The surface that this binder covered on its target, a cyanobacterial 4'-phosphopantetheinyl transferase, was built from helices, strands and loops. It offered a hydrophobic patch with an arginine at its rim, a cluster of acidic and polar side chains, and an arginine-rich stretch.

The target sequence was: MSSDLQLYQARLDISVSECDRLWQFLSEDEQSRADRFKREHLKRNFIAARGNLREILAPRLGCEPNQIQFSYSDRGKPYIHNSHCVYFNLSHSQDFAIYAVCSDREVGIDLEYINPQCDVDSIAERYFLPSEQKIIQSLSDRDKYLAFYHAWTLKEAYGKATGEGIANILDYVDVSSLLEMPMGKTLQIKELTLKLLDSELNIDSNYAAALCVA

The starting design, a helical minibinder of 93 residues, was: MSEAEEELERLEGLDRVQREAVRERMEALARGYPLDEALRFLVAQRALKIAEEDDLDDLGLEEDDSEEERQEKAREAADYIFADAERLVELGR

The predicted pose of the binder on its target:
């Protein structure tokens, strides 16, 4: 039986030769978009992110990478119209990207750089549920930031999987149990499954990542 | 220059018209809602991430676009980048 879920990660700060290879996977429109970037590192990151996505999806669709045609939901989530066997989501932050691909259910994935300039206490007070706030308020320094970004990525991943967006799920998606649990635990909310990905993807410790599977 | 404005400058992949539209949209949001520095930073970070993740090129500028068409497409892209931000700001007030 094929896997229902596959996860991928990639660096976006790739070599010139890898960039040349992935450029060939882009559609003509995407190649034109890449050529409009003024800064080479932005062009490189775009080519890497999109080329990897097309390379990952093409075998599952049985077509050439540059022939994949994307559609977009009301909230900007890309999908492939008329595909009944490919669901995917991606996220990138700084020089990293992560991808989730599933054969039979919606997925949401989120990657966030743990930014020390974010006032995580202020943001948590405004948006998080009391149980989550209590945990974050009890922590300091690195642990507080990690707990905040774990909660944020879990909520973003949930909003992506449902298509609702984070603002519309903040009042009922309580992820506090995953903030206190070891990595590898799951949480189910309205039959969707949430999981932290930091250790599963061997992600740089300066990032938080989360997955939601419908 | 505030930390939020510094983050928006990282949208260097956008052309001049698009960057101006993004700046105008952020300023409009700030006028409509009193934003402290924490919210301004969050909104800027999300705008950058959305612009980097989404395929905004289907809203993109073409060489034969008139100046009016270029400005309209740039405003539409900025509206998209900031669509979720207004809801977050309202909720977090």
């Amino acid at each position: 039986m094929s896997s229902d879920l596959q996860l991928y990660q990639a660096r976006l700060d790739i070599s010139v030769s890898e960039c040349d290879r992935l450029w060939q996977f882009l559609s003509e429109d995407e190649q034109s978009r890449a050529d409009r970037f003024k800064r080479e590192h932005l062009k490189r990151n775009f080519i890497a992110a999109r080329g990897n996505l097309r390379e990952i999806l093409a075998p599952r669709l049985g077509c050439e990478p540059n022939q994949i045609q994307f559609s977009y939901s009301d909230r900007g989530k890309p999908y492939i119209h008329n595909s009944h066997c490919v669901y995917f989501n991606l996220s990138h932050s700084q020089d990293f990207a992560i991808y989730a691909v599933c054969s039979d259910r919606e997925v949401g994935i989120d990657l966030e750089y743990i930014n020390p300039q974010c006032d995580v206490d202020s943001i948590a007070e405004r948006y998080f549920l009391p149980s989550e706030q209590k945990i974050i308020q009890s922590l300091s320094d690195r642990d507080k930031y990690l707990a905040f970004y774990h909660a944020w990525t879990l909520k973003e991943a949930y909003g992506k999987a449902t298509g609702e967006g984070i603002a519309n799920i903040l009042d009922y998606v309580d992820v506090s149990s995953l903030l206190e649990m070891p990595m590898g635990k799951t949480l189910q909310i309205k039959e969707l499954t949430l999981k932290l990905l930091d250790s599963e993807l061997n992600i740089d410790s300066n990032y938080a990542a989360a997955l939601c599977v419908a | 220059m505030s930390e939020a404005e510094e983050e928006l400058e990282r949208l260097e992949g956008l052309d001049r018209v698009q960057r101006e539209a993004v700046r105008e949209r952020m300023e409009a949001l700030a006028r409509g809602y009193p934003l402290d520095e924490a919210l301004r930073f969050l909104v800027a970070q999300r705008a950058l991430k959305i612009a980097e993740e989404d395929d905004l090129d289907d809203l993109g500028l073409e060489e034969d676009d008139s100046e009016e068409e270029r400005q309209e497409k740039a405003r539409e892209a900025a509206d998209y980048i900031f669509a979720d931000a207004e809801r977050l700001v309202e909720l977090g007030r």

Every structure and every effect on binding described here was a computed judgment about a predicted interface, and none was measured.

In the starting model, the binder's helix 3 supplied most of the interface, reaching both the hydrophobic patch (target Ile123, Tyr127 and Trp152) and the acidic cluster (target Asp110, Glu112 and Glu156). Helix 4, helix 1 and the loops supplied the rest. Each candidate carried one mutation in the binder and was compared with the current lead, the best design up to that point.

What happened to predicted binding with p.Asp36Ile was that it fell steeply. Binder Asp36, in the loop before helix 3, had formed a salt bridge with target Arg126. With isoleucine, which cannot pair with a charge, the binder could no longer be placed reliably, suggesting that the bridge helped to anchor it. The starting design remained the current lead.

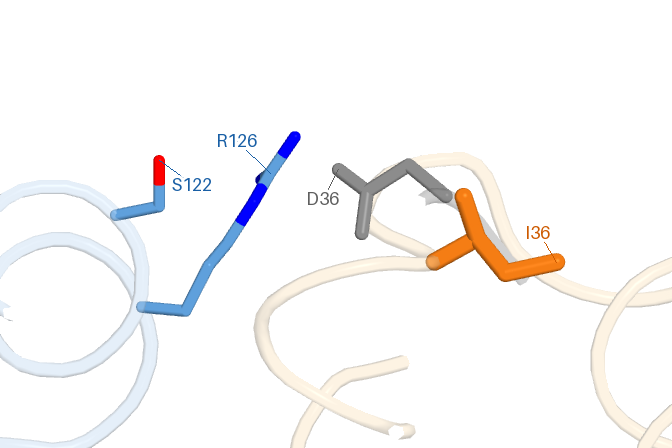
The site of p.Asp36Ile, with the old side chain in gray, the new one in orange, and target Ser122 and Arg126 in blue. Only one of the repeated predictions is pictured each time, with dashes for its possible hydrogen bonds; the text counts only contacts that most of the models share.

For p.Phe41Ile, the binding outlook was likely negative, and strongly so. On helix 3, the binder's Phe41 had rested against target loop residues Asn115, Gln117 and Cys118, whereas isoleucine found no lasting partner. The shorter, branched side chain presumably lacked the ring's reach and flat face. New contacts from binder Glu9 and Glu12 did not compensate.

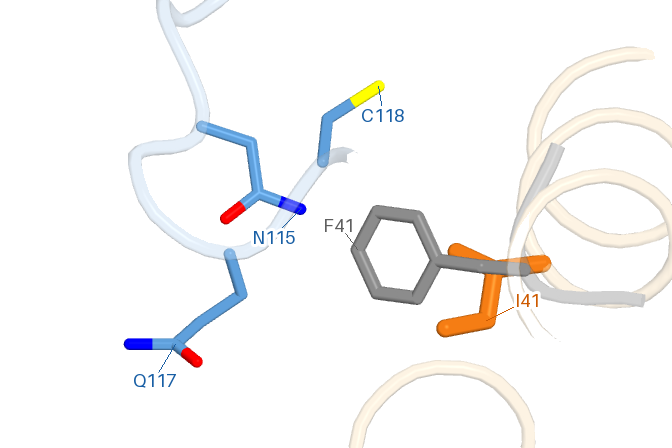
The mutation p.Phe41Ile beside target Asn115, Gln117 and Cys118.

The next mutation was p.Leu42Lys, and its computed effect was a far looser hold on the target. Binder Leu42, also on helix 3, had nestled against target Ile123, Tyr127 and Trp152. The lysine candidate had no dependable bound arrangement, probably because burying a charge among such side chains strips away its water and offers little in return.

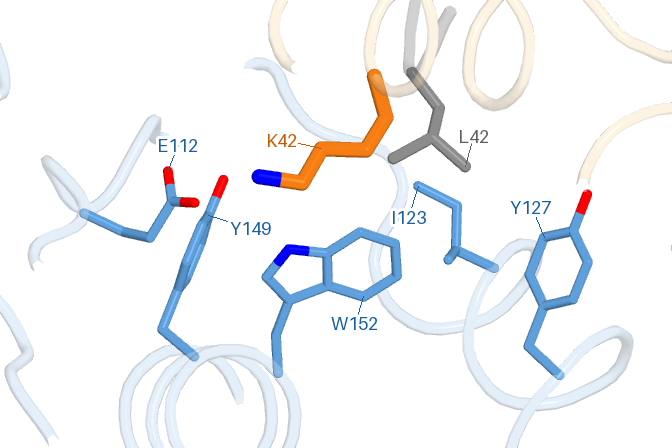
The mutation p.Leu42Lys among target Glu112, Ile123, Tyr127, Tyr149 and Trp152.

Probably, p.Glu53Lys left the binder gripping the target much less tightly. Its helix 3 glutamate had hydrogen-bonded to target Ser91 and the His92 backbone and paired with Lys160, despite lying near the like charge of Asp110. With lysine, the binder's placement became uncertain. Charge reversal plausibly removed a hydrogen-bond acceptor and turned attraction to target Lys160 into repulsion.

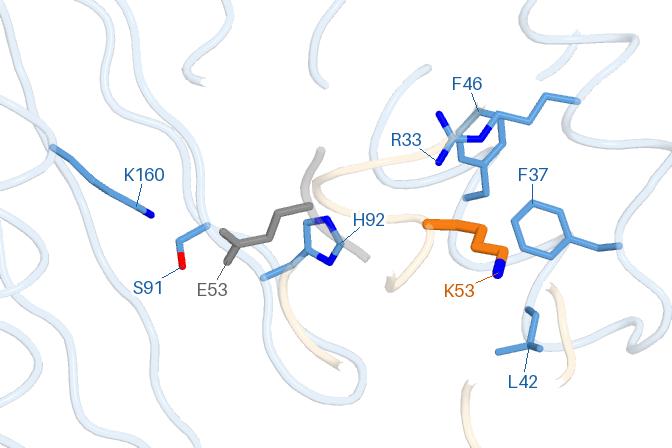
The p.Glu53Lys candidate laid onto the earlier design's pose, with target residues including Ser91, His92 and Lys160.

Against the current lead, still the starting design, the p.Leu39Phe candidate was probably the weaker binder. Both leucine and phenylalanine at this helix 3 position lay against target Arg126 and Tyr127, and binder Arg87 added a contact with target Asn168. The contacts did not explain the decline, though extra hydrophobic bulk apparently brought no benefit here.

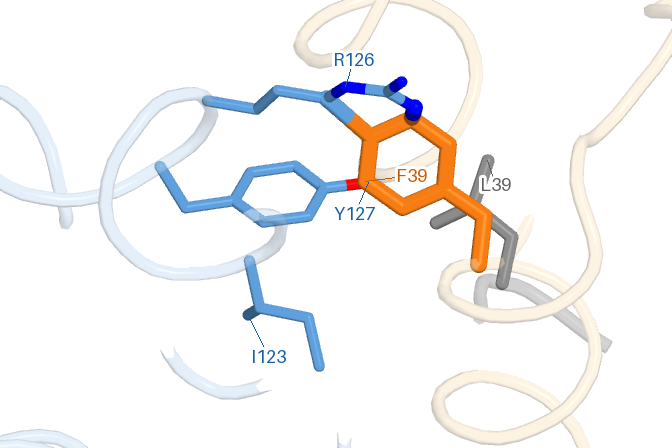
The mutation p.Leu39Phe with target Ile123, Arg126 and Tyr127.

Between p.Leu91Val and the current lead, predicted binding was about a tie. Binder Leu91, on helix 4, had only grazed target Tyr127, Ala167 and Leu170. Valine settled against Ala167, while binder Leu88 exchanged target Ile166 for Trp152. Either aliphatic side chain seemed adequate at this edge, and leucine was retained.

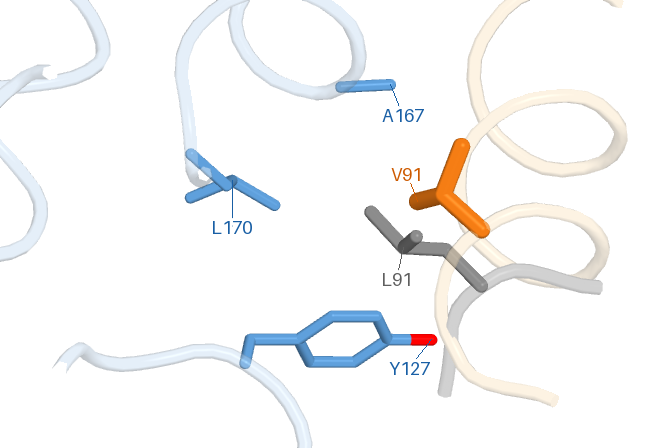
The mutation p.Leu91Val near target Tyr127, Ala167 and Leu170.

With p.Arg10Lys, predicted binding went up. Binder Arg10, on helix 1, had hydrogen-bonded to target Gln94, while lysine kept the positive charge but made no persistent contact. Losing a hydrogen bond offered no obvious reason for a gain. This candidate became the current lead, and Lys10 was carried forward.

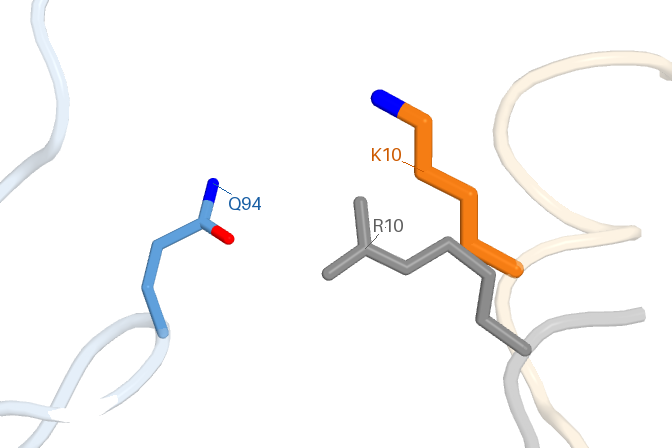
The mutation p.Arg10Lys with target Gln94.

The binding outlook for p.Leu56Phe was likely neutral. In the binder's loop after helix 3, leucine and phenylalanine alike merely brushed target Arg33. A side chain so little engaged presumably had room to grow without gaining anything, and the mutation was not kept.

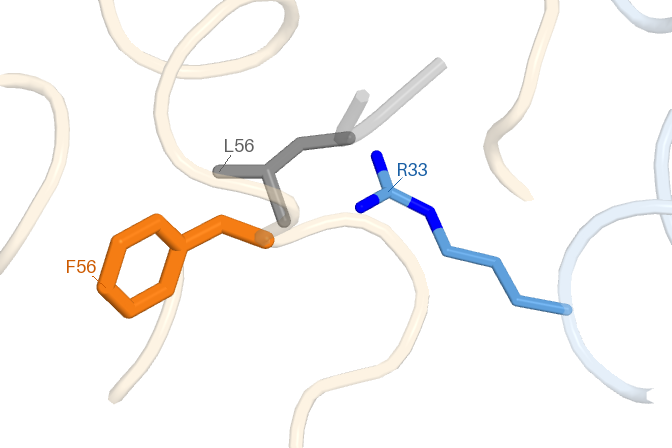
The mutation p.Leu56Phe beside target Arg33.

Next came p.Leu39Glu, whose modelled effect was a tighter hold on the target. The binder's leucine had simply leaned on target Arg126 and Tyr127. Glutamate still lay against Arg126, but now formed a salt bridge with it and a hydrogen bond with Tyr127. Taken with the phenylalanine result, this suggested that the rim of the patch rewarded polar complementarity over bulk.

The gain came even though binder Leu88 lost its backbone hydrogen bond to target Tyr127 and its contact with Ile166, and binder Arg93 approached the like charge of target Arg126. The current lead now carried p.Arg10Lys + p.Leu39Glu.

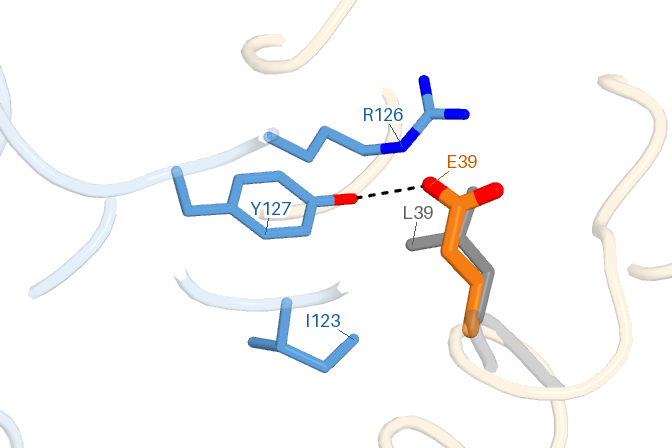
The mutation p.Leu39Glu with target Ile123, Arg126 and Tyr127.

The mutation p.Leu56Pro probably left the binder attached less tightly. Proline made fuller contact with target Arg33 than leucine had, but neighbouring binder Asp55 lost its salt bridge to target Arg50. Since phenylalanine had been tolerated here, the likely trouble was proline's restricted backbone reshaping the loop. The candidate was set aside.

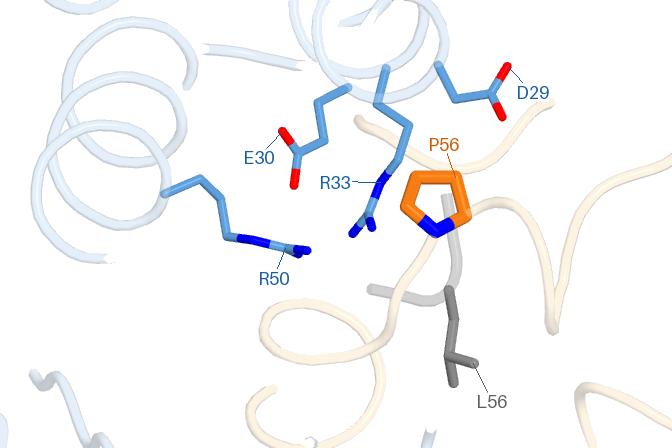
The site of p.Leu56Pro, with the old binder laid onto the new pose beside target Asp29, Glu30, Arg33 and Arg50.

Compared with the current lead, the p.Asp54His candidate was probably the weaker binder. At the end of helix 3, binder Asp54 had scarcely reached target Arg33 and Gly76. Histidine pressed against Gly76 and the binder shifted, separating its Ala38 from target Asp119 and its Phe41 from target Gln117. The local contact may have come at the cost of seating the whole helix.

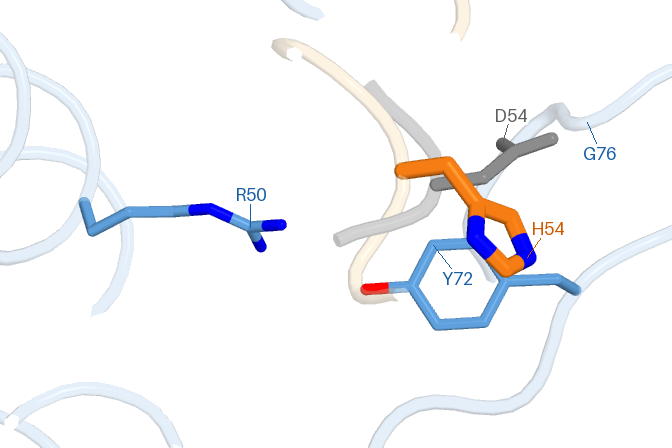
The site of p.Asp54His, with the old binder superimposed on the new pose near target Arg50, Tyr72 and Gly76.

With p.Gly60Ile set against the current lead, the predicted advantage in binding went to the lead. The binder's loop glycine had no regular partner, and isoleucine reached target Asp29. However, binder Asp55 left target Phe46, and binder Glu12 traded its hydrogen bond with target His41 for one with the Lys38 backbone. The loop may have needed glycine's flexibility.

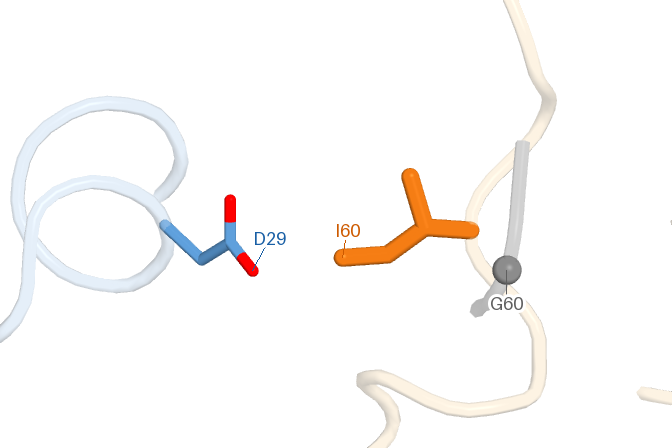
The site of p.Gly60Ile and target Asp29, with the old binder laid onto the new pose.

What happened to computed binding with p.Ala38Ser was that it went down. Early in helix 3, binder Ala38 had fitted against target Asp119 and Ile123, which serine only skimmed. A methyl group seemed to suit this close approach better than a hydroxyl with no hydrogen-bond partner on the target.

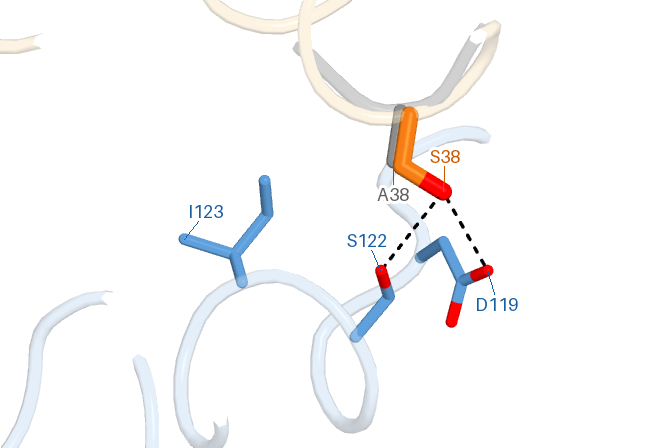
The mutation p.Ala38Ser near target Asp119, Ser122 and Ile123.

For p.Glu7Arg, the binding outlook was likely negative. Binder Glu7, on helix 1, had made only glancing contact with target Asn115 and Gln117, and arginine made none that lasted. Yet the binder moved, and its Ala38 lost target Asp119, while its Glu12 and Glu39 lost hydrogen bonds to target His41 and Tyr127, respectively. The charge reversal appeared to act indirectly.

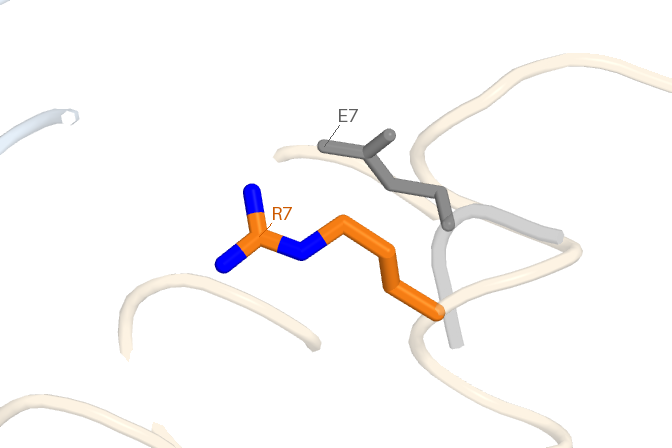
The site of p.Glu7Arg, with the old binder laid onto the new pose and no target residue near enough to draw.

When the mutation was p.Glu12Ala, the expected effect was a looser hold. In the loop after helix 1, binder Glu12 had hydrogen-bonded to target His41 and, through its backbone, to target Arg39. Alanine merely rested against Arg39, probably a poor substitute for those polar links. The current lead stood.

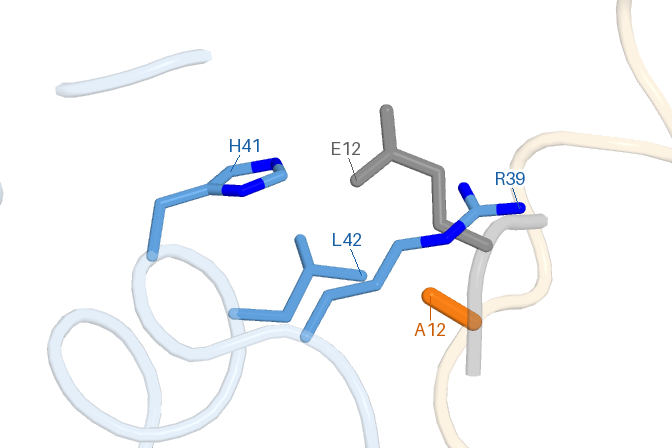
The mutation p.Glu12Ala with target Arg39, His41 and Leu42.

The best design overall was p.Arg10Lys + p.Leu39Glu, which had a confidently modelled interface and was predicted to bind far better than the start.

Its sequence was: MSEAEEELEKLEGLDRVQREAVRERMEALARGYPLDEAERFLVAQRALKIAEEDDLDDLGLEEDDSEEERQEKAREAADYIFADAERLVELGR

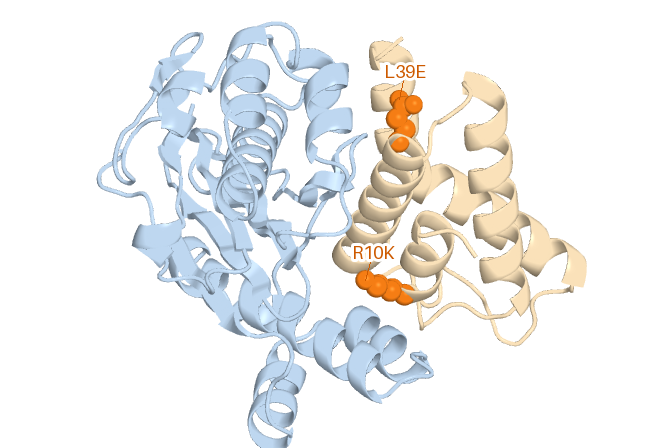
The whole final complex, with the target in pale blue, the binder in pale orange and the side chains of p.Arg10Lys + p.Leu39Glu as orange spheres.

For this target, the predictions favored an interface carried by the binder's helix 3: a small nonpolar Ala38, an aromatic Phe41 against the target loop, and an aliphatic Leu42 on the hydrophobic patch. They favored acidic side chains at binder positions 36 and 39, facing target Arg126, and at 53, facing target Ser91 and His92. Binder Arg46 and Lys49 paired with the acidic cluster, Asp55 and Asp58 met the arginine-rich stretch, and Leu88 added hydrophobic contact, although none of these was tested by mutation.

Toward the binder's edges, the predictions preferred lysine to arginine at position 10 and a hydrogen-bonding glutamate at 12, while tolerating phenylalanine at 56 and valine at 91. They disfavored a positive charge in the hydrophobic patch, charge reversal at 7 or 53, aromatic rings at 39 or 54, and loop-stiffening residues at 56 or 60, even where the new side chain gained a contact of its own.